# Substitutions in an antibody Fv against the RGS3 PDZ domain

The starting design is an antibody Fv that sits across several strands and the neighbouring loops of the PDZ domain of mouse Regulator of G-protein signaling 3 (RGS3). Every structure and outcome here comes from a model's prediction rather than from an experiment.

Target sequence: QITIRRGKDGFGFTICCDSPVRVQAVDSGGPAERAGLQQLDTVLQLNERPVEHWKCVELAHEIRSCPSEIILLVWRVV

Starting design: VH: QVQLVQSGAEVKKPGSSVKVSCKASGGTSKVYLISWVRQAPGQGLEYLGYIFINFGITNYNEKFKGRVTITADKSTSTAYMELSSLRSEDTAVYYCARQDSENSGPKKPKFVWGQGTMVTVSS VL: DVVMTQSPLSLPVTLGQPASISCRSSQSLLGNNGNNSLNWFQQRPGQSPRRLIYKASNRDSGVPDRFSGSGSGTDFTLKISRVEAEDVGVYYCMQAFQGIPTFGQGTKLEIK

Predicted complex (target, then binder):
Amino acid sequence: QITIRRGKDGFGFTICCDSPVRVQAVDSGGPAERAGLQQLDTVLQLNERPVEHWKCVELAHEIRSCPSEIILLVWRVV
Amino acid sequence: QVQLVQSGAEVKKPGSSVKVSCKASGGTSKVYLISWVRQAPGQGLEYLGYIFINFGITNYNEKFKGRVTITADKSTSTAYMELSSLRSEDTAVYYCARQDSENSGPKKPKFVWGQGTMVTVSS
Amino acid sequence: DVVMTQSPLSLPVTLGQPASISCRSSQSLLGNNGNNSLNWFQQRPGQSPRRLIYKASNRDSGVPDRFSGSGSGTDFTLKISRVEAEDVGVYYCMQAFQGIPTFGQGTKLEIK
Repeated sequence: QITIRRGKDGFGFTICCDSPVRVQAVDSGGPAERAGLQQLDTVLQLNERPVEHWKCVELAHEIRSCPSEIILLVWRVV
Repeated sequence: QVQLVQSGAEVKKPGSSVKVSCKASGGTSKVYLISWVRQAPGQGLEYLGYIFINFGITNYNEKFKGRVTITADKSTSTAYMELSSLRSEDTAVYYCARQDSENSGPKKPKFVWGQGTMVTVSS
Repeated sequence: DVVMTQSPLSLPVTLGQPASISCRSSQSLLGNNGNNSLNWFQQRPGQSPRRLIYKASNRDSGVPDRFSGSGSGTDFTLKISRVEAEDVGVYYCMQAFQGIPTFGQGTKLEIK
């Protein structure tokens, strides 16, 4: 699990709307990088909720609407 | 120690379906995927798709979309691959493979293959 | 889809000599973190595949140090410094960077 606190400009990462949803980019020096998120991480849960049936735009909206922190469960390719 | 045990060989007629199982045991992580890969006789490896067993999240090779369905039973740690509308070209050994997440704890995440399941499609 | 192209497809090698297998991808496999999402697998006759190399250059557990991987971006190489009889088999590269993973065609290594 990776806990990311919202910074001045959000959480500091973008997602790719592939199926399944993967981290597209992680801002250098941002909250996501400091929390250990990496490009290509597959998102499995947001705030302990499975993302299996969410559309990418719904997931992105939910992430942007969280006021202070998010908890991501990810799978990381070797 | 992680082990993957697949169901036994199958002989099927064209137009039918096959469902191959892959039981995972011995691992400690709950964050892993099961991949399905096939190999026709004398041919190379072809990736069919994958599932995250404990999360139900799947992805499929577009070539097989509509014919392949990958499912799982969390309570038994078993993944299933079902291929429908079988053709003679689907004759192959079907492998499952487990990949743990890089961030799942151990320094060297495992990549483990099942023993393979021969599926023969003939009339 | 990312197309993976291996060369050579057949590689006869004298026992004790080096071997080199090339793998080229149709798209860069280099991520923002500096890692290349490229794996190498070995399949001995009659056996399931096993992973040799991950992230282009890291040996998997239990893989002899005569195996090494190199390359970045689109061009990758698997080298065996001194081929042994047990190295006979087919070698595959696989990208795990984008979409569904895809394999190269395979390189059959044989002792001549």

Binder residues carry the prefix VH or VL, and residues without a prefix belong to the target. Numbering runs sequentially along each chain and follows no antibody scheme.

VH covers a largely hydrophobic surface: VH V31, VH L33 and VH F52 gather around the target's W75, while VH F55 lies against L44, Q45 and L73. CDR-H3 forms hydrogen bonds with W75 and R76. VL meets the target at R22, along Q38 to L40, and at V78.

## VH L33F and VL F97Y

Are VH L33F and VL F97Y together deleterious to binding of the target? Yes, they are predicted to be, and the starting design stays.

Originally, VH L33 rests on W75, while VL F97 touches L40 and hydrogen-bonds to R22 through its backbone. The variant cannot be placed reliably on the target. Both side chains grow, so crowding is plausible, but neither can be singled out.

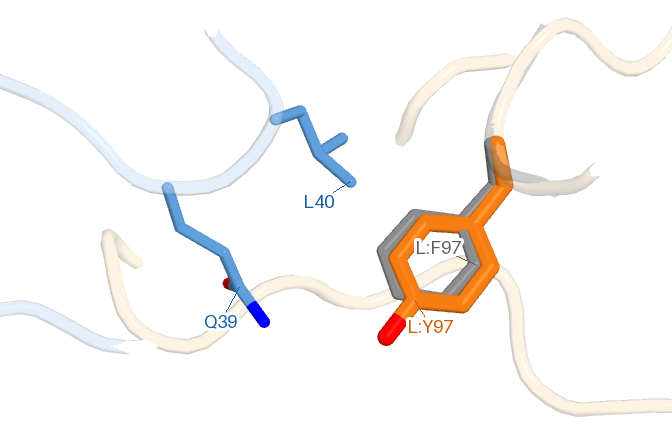
VL F97Y near Q39 and L40, with the variant laid onto the earlier pose, the old side chain gray, the new one orange and target residues blue. Here and below, any dashes link polar atoms that lie close in one sampled model; the text follows the consensus of the predictions, so the two can differ.

## VH L33Q and VL S37V

How is binding affected by VH L33Q with VL S37V? Very positively, the prediction says, and both are carried forward.

VH Q33 lies against W75 as the leucine does. VL S37 only grazes L40 and V77, whereas VL V37 settles against V77 and V78. A small hydrophobic group should suit those two valines better than a hydroxyl does, though the gain belongs to the pair of substitutions.

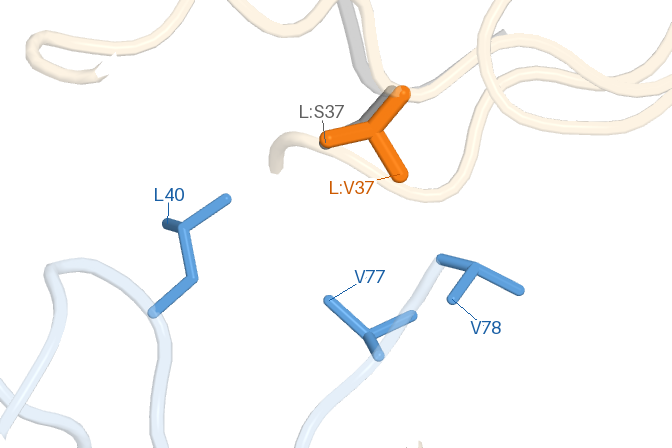
VL S37V with the target's L40, V77 and V78.

## VL A96D

If VL A96D were adopted, would it be worth keeping? No, predicted binding declines relative to the best design so far.

VL A96 has only glancing contact with R22 and V77. Aspartate presses against V77, and VL V37 loses its contact with V78. Placing a charge beside a nonpolar side chain probably costs more than the closer fit returns.

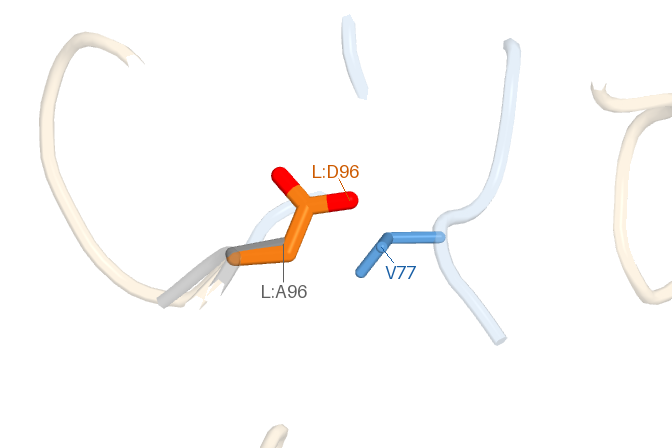
VL A96D beside the target's V77.

## VH T58I and VL G31L

With VH T58I and VL G31L, is binding tightened or loosened? Tightened, by the look of the model, and both join the best design so far.

VH position 58 stays on the fringe near S19 with either residue. VL G31 hardly reaches Q39, but leucine lies against both Q39 and L40, while VL N32 gives up its packing on Q39. The added nonpolar cover is the likelier source of the gain, although neither substitution is tested alone.

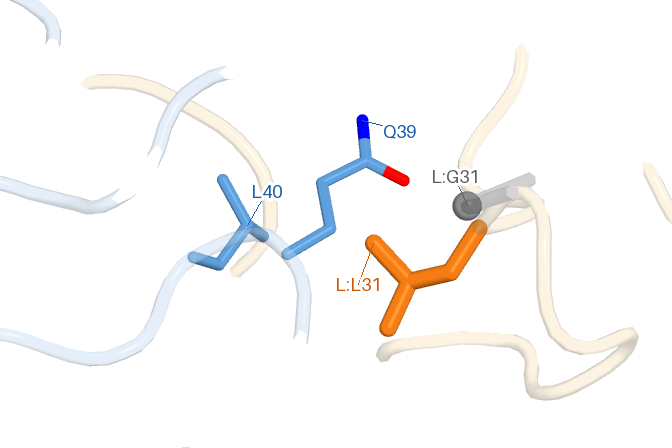
VL G31L with the target's Q39 and L40.

## VH F52L and VH F55P

Is the combination of VH F52L and VH F55P deleterious to binding? Yes, severely so in the prediction.

Between them, the two phenylalanines cover T42, L44, Q45, L73 and W75. The variant yields no dependable pose, so its contacts are unknown. Removing both rings presumably uncovers the strands, and proline may also distort CDR-H2.

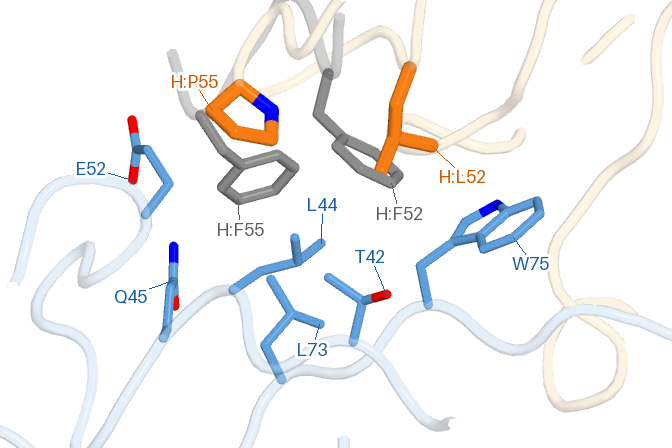
VH F52L and VH F55P with the target's T42, L44, Q45, E52, L73 and W75.

## VH F52M and VH P109L

How do VH F52M and VH P109L affect binding? Negatively, and the computed loss is large.

VH M52 keeps L44 and W75 but misses T42, while VH L109 touches V78 as the proline does. VH F55 gains E52, yet VH V31 loses L73, VH Y50 loses P20 and VH I57 loses L44. A flexible methionine may seat VH less well than a rigid ring, though losing the proline could also contribute.

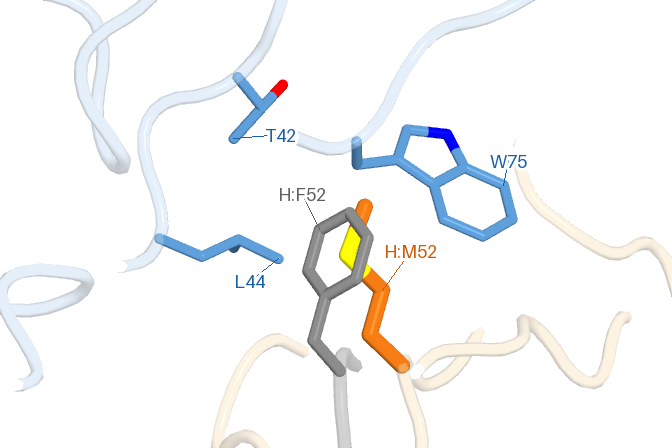
VH F52M with the target's T42, L44 and W75.

## VH F55L

Would VH F55L be worth keeping for binding purposes? No, modelled binding falls sharply with it.

Phenylalanine spans L44, Q45 and L73, whereas leucine reaches only L44. Elsewhere, VH V31 comes away from W75 and VH N103 picks up R76. This single substitution suggests that hydrophobicity alone is insufficient here, and that the breadth of the ring matters.

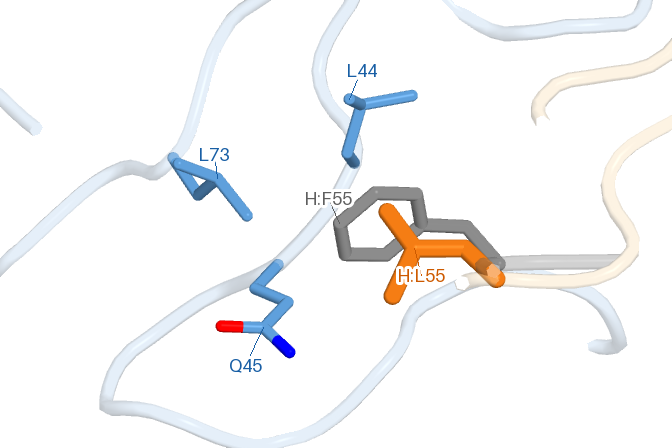
VH F55L with the target's L44, Q45 and L73.

## VL N32S

Does VL N32S tighten or loosen binding? Seemingly neither: the prediction is about the same, and the asparagine stays.

Both residues hydrogen-bond to Q39 through their backbone, and serine adds a side-chain bond to it. Such a bond may bring little when it merely replaces one with water.

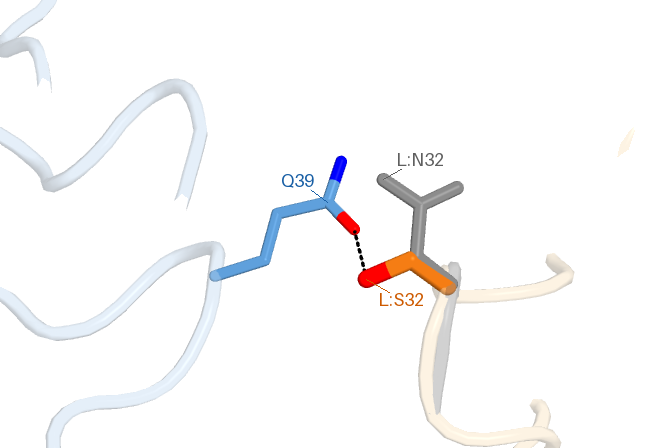
VL N32S beside the target's Q39.

## VH F55I and VH N59S

Are VH F55I and VH N59S deleterious to binding? Yes, the pair is expected to weaken it greatly.

VH I55 holds L44 and Q45 but not L73. VH S59 preserves the hydrogen bond to the S19 backbone but drops the contact with P20. VH V31 also loses L73 and W75, and new contacts from VH N103 to R76 and VL A96 to R22 do not compensate. The result fits a need for the ring at VH position 55, without isolating it.

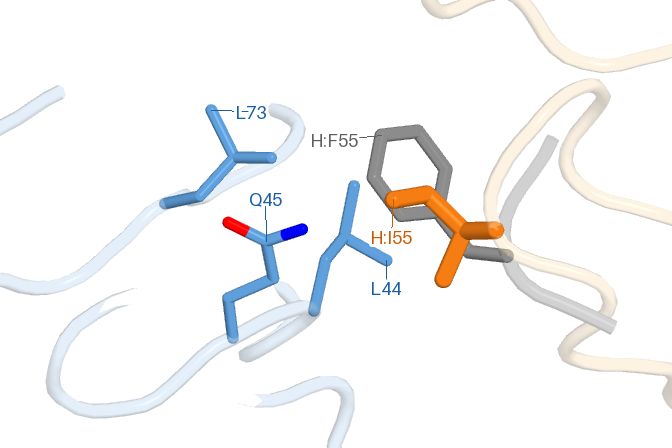
VH F55I with the target's L44, Q45 and L73.

## VH Y32L and VL G99R

How does binding respond to VH Y32L with VL G99R? Negatively, according to the model.

VH position 32 loses its faint touch on W75. Where VL G99 only skims R22, arginine lies along D18, S19, P20 and R22, hydrogen-bonds to the backbone of the first three and forms a salt bridge with D18. VH V31 also gains L44. However, the arginine brings its positive charge close to that of R22. This repulsion, or the missing tyrosine, may outweigh the added contacts.

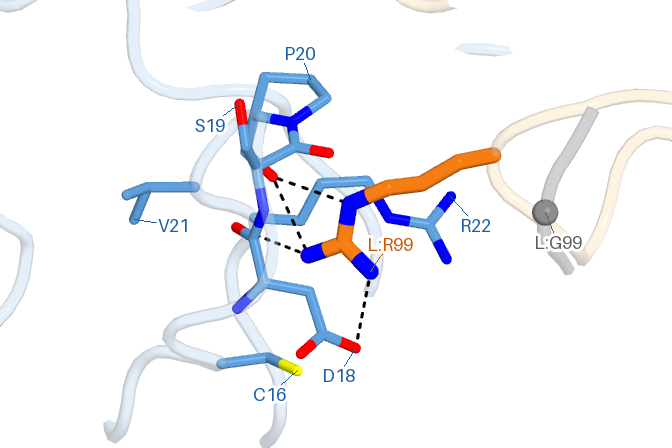
VL G99R with the target's C16, D18, S19, P20, V21 and R22.

## VL K55V

If VL K55V were adopted, would it earn its place? No, computed binding declines.

Lysine and valine both rest against V78, so the contacts leave the loss unexplained. A more hydrophobic residue is not automatically a better partner for a hydrophobic one.

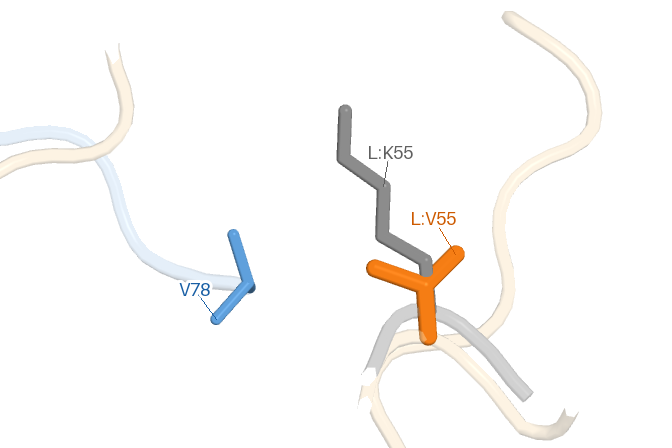
VL K55V beside the target's V78.

## VH Y32V and VH F55K

With VH Y32V and VH F55K, is binding tightened or loosened? Greatly loosened, going by the prediction.

VH K55 merely brushes E52 and the L44, Q45 and L73 patch that phenylalanine covers, and VH V32 lacks the tyrosine's slight contact with W75. VH V31 gains L44, but a hydrogen bond from VL N39 to the V78 backbone disappears. A flexible, charged chain seems a poor stand-in for the ring, though both substitutions may contribute.

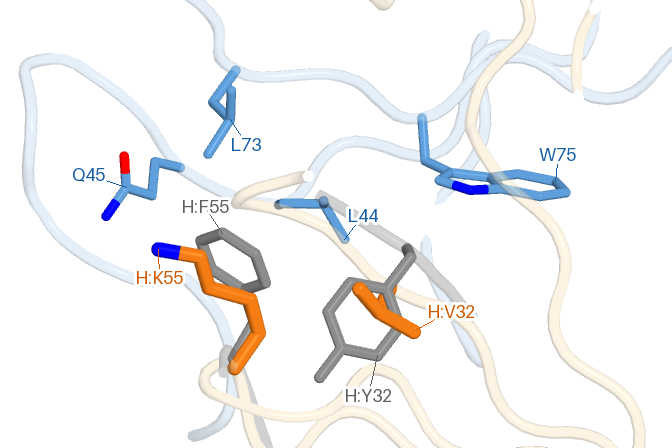
VH F55K and VH Y32V with the target's L44, Q45, L73 and W75.

## VL A96Y

Is VL A96Y deleterious to binding of the target? Yes, the model finds it strongly so.

Alanine sits just within reach of R22, V77 and V78. Tyrosine presses on both valines and hydrogen-bonds to the V78 backbone, but its neighbours lose out: VL V37 trades V77 for L40, VL F97 loses L40 and VL N39 loses its bond to V78. The bulky ring appears to displace an arrangement that already fits.

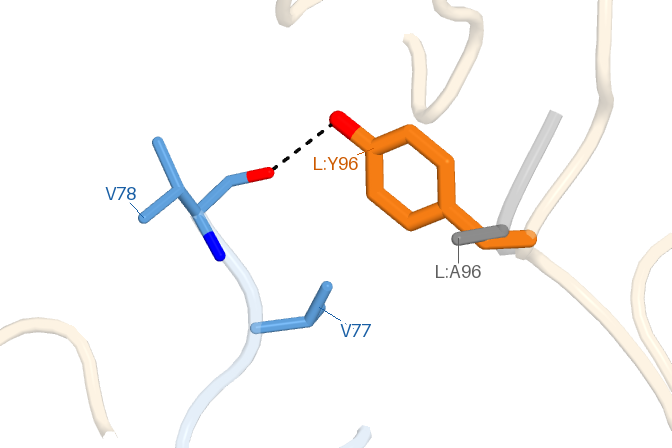
VL A96Y with the target's V77 and V78.

## VH E102L and VL G99L

How is binding affected by VH E102L and VL G99L? Negatively, in the computed comparison.

VH E102 contacts R76 and V78 and shares a backbone-to-backbone hydrogen bond with R76. Leucine retains only V78. VL L99 reaches D18, P20 and R22, well beyond the glycine's range. Losing the hold on R76 may be the main cost, but bulk at VL position 99 could also be unwelcome.

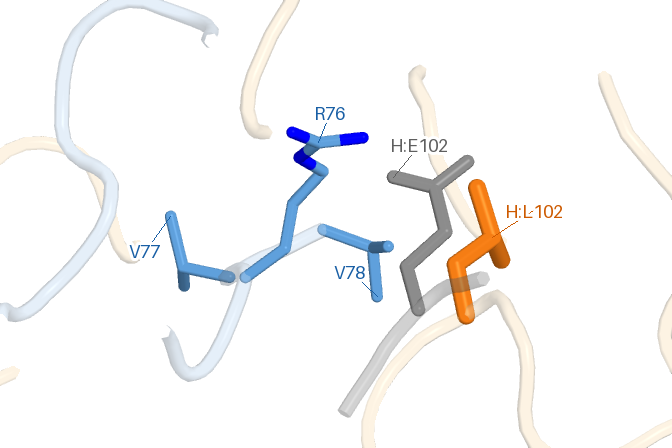
VH E102L with the target's R76, V77 and V78.

## VH S101E

Would VH S101E be worth adopting? No, predicted binding drops steeply.

Serine fits against W75 and hydrogen-bonds to the R76 backbone, whereas glutamate scarcely meets V74 and W75. The backbone hydrogen bonds from VH Q99 to W75 and from VH E102 to R76 vanish too. The longer, charged side chain probably keeps CDR-H3 from lying close to the target.

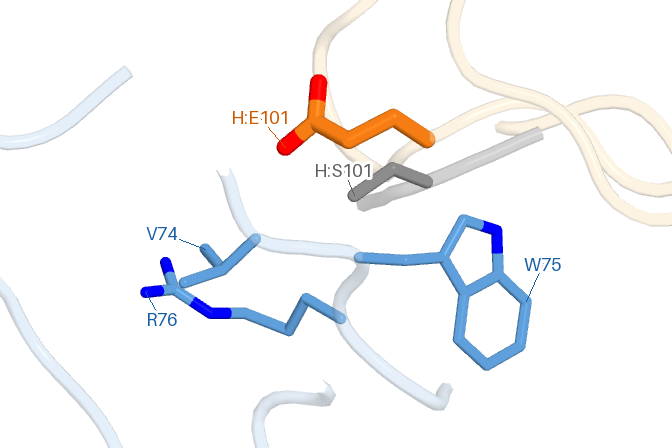
VH S101E with the target's V74, W75 and R76.

## VH S101Y and VH E102W

Do VH S101Y and VH E102W tighten or loosen binding? They loosen it drastically, as modelled.

The original residues fasten CDR-H3 to W75, R76 and V78. With two large aromatics in their place, the model settles on no trustworthy pose. Overcrowding is a reasonable guess, but there are no new contacts to check it against.

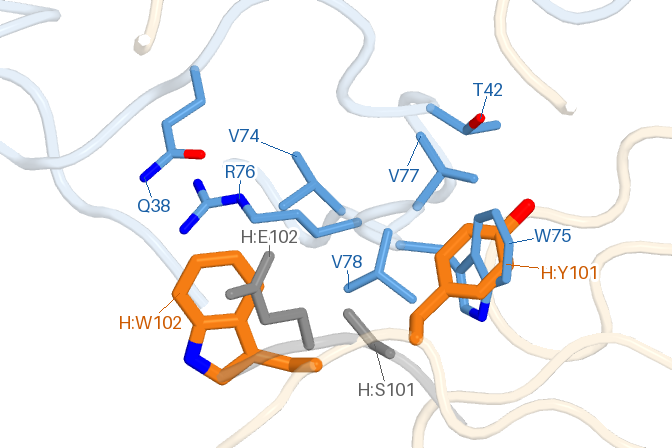
VH S101Y and VH E102W, laid onto the earlier pose, with the target's Q38, T42 and V74 to V78.

## VL G99S

Is VL G99S deleterious to binding? No, it is predicted to be advantageous, and it enters the best design so far.

Glycine grazes R22, and serine extends that light touch to S19 and P20. These contacts are too slight to explain the gain. Serine may steady CDR-L3 by restricting its backbone, without the bulk of leucine or the charge of arginine.

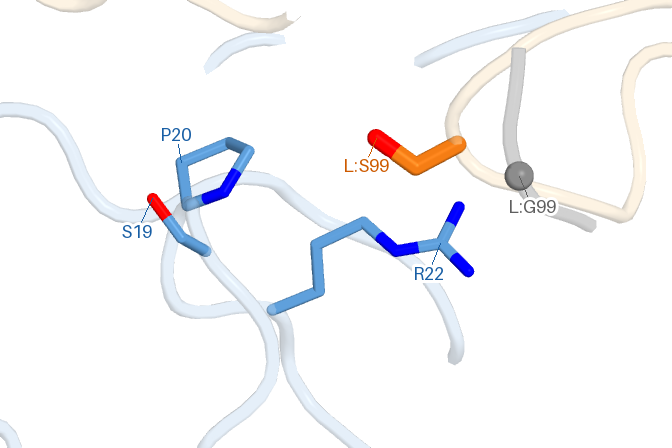
VL G99S with the target's S19, P20 and R22.

## VH S101K

How does VH S101K affect binding? Very negatively, the model predicts.

Lysine exchanges the serine's close fit on W75 and bond to R76 for marginal contacts with Q1, L73, V74 and W75. VH Q99 and VH E102 again lose their backbone hydrogen bonds, and VH V31 leaves W75. Since glutamate and lysine do similar damage, size is a likelier cause than the sign of the charge.

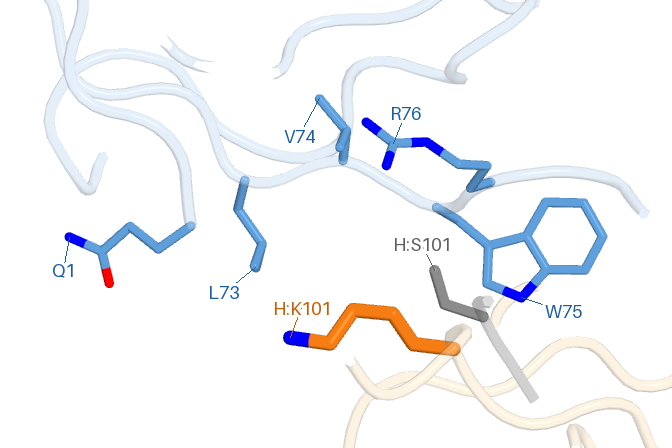
VH S101K with the target's Q1, L73, V74, W75 and R76.

## The design with VH L33Q, VH T58I, VL G31L, VL S37V and VL G99S

The best design overall carries these five substitutions. It is predicted to bind far better than the start, and its interface is modelled with confidence.

Final design: VH: QVQLVQSGAEVKKPGSSVKVSCKASGGTSKVYQISWVRQAPGQGLEYLGYIFINFGIINYNEKFKGRVTITADKSTSTAYMELSSLRSEDTAVYYCARQDSENSGPKKPKFVWGQGTMVTVSS VL: DVVMTQSPLSLPVTLGQPASISCRSSQSLLLNNGNNVLNWFQQRPGQSPRRLIYKASNRDSGVPDRFSGSGSGTDFTLKISRVEAEDVGVYYCMQAFQSIPTFGQGTKLEIK

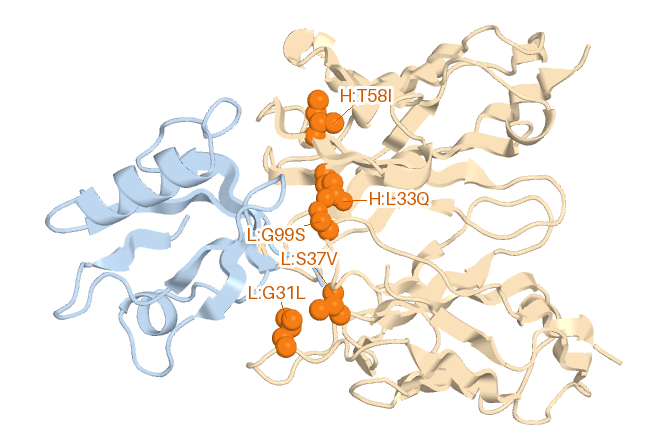
The whole final complex, with the target pale blue, the binder pale orange and side chains that differ from the start as orange spheres.

## What this target wants from a binder

The predictions favor aromatic cover over the strand surface formed by T42, L44, Q45, L73 and W75. VH F52 and VH F55 supply it, and every variant that replaces either fares far worse. The evidence is cleanest for VH F55, where even leucine alone is costly.

They also favor a CDR-H3 that lies close to W75 and R76. That calls for a small hydrogen-bonding residue, serine, at VH position 101, with the backbone bonds of VH Q99 and VH E102 intact.

In VL, the favored designs put leucine at position 31 against the target's Q39 and L40, and valine at position 37 against V77 and V78, although each arrives together with a VH substitution. Small residues do best in two CDR-L3 positions, as VL A96 and VL S99. VL K55 is preferred to valine, while VL position 32 accepts asparagine or serine.

The predictions argue against removing the CDR-H2 rings at VH positions 52 and 55, and against adding bulk or charge at VH position 101 or VL position 96. Less certainly, they disfavor long side chains at VL position 99, beside the target's R22. Extra contacts are a poor guide to predicted binding when they bring like charges together or cost neighbouring residues their hold on the target.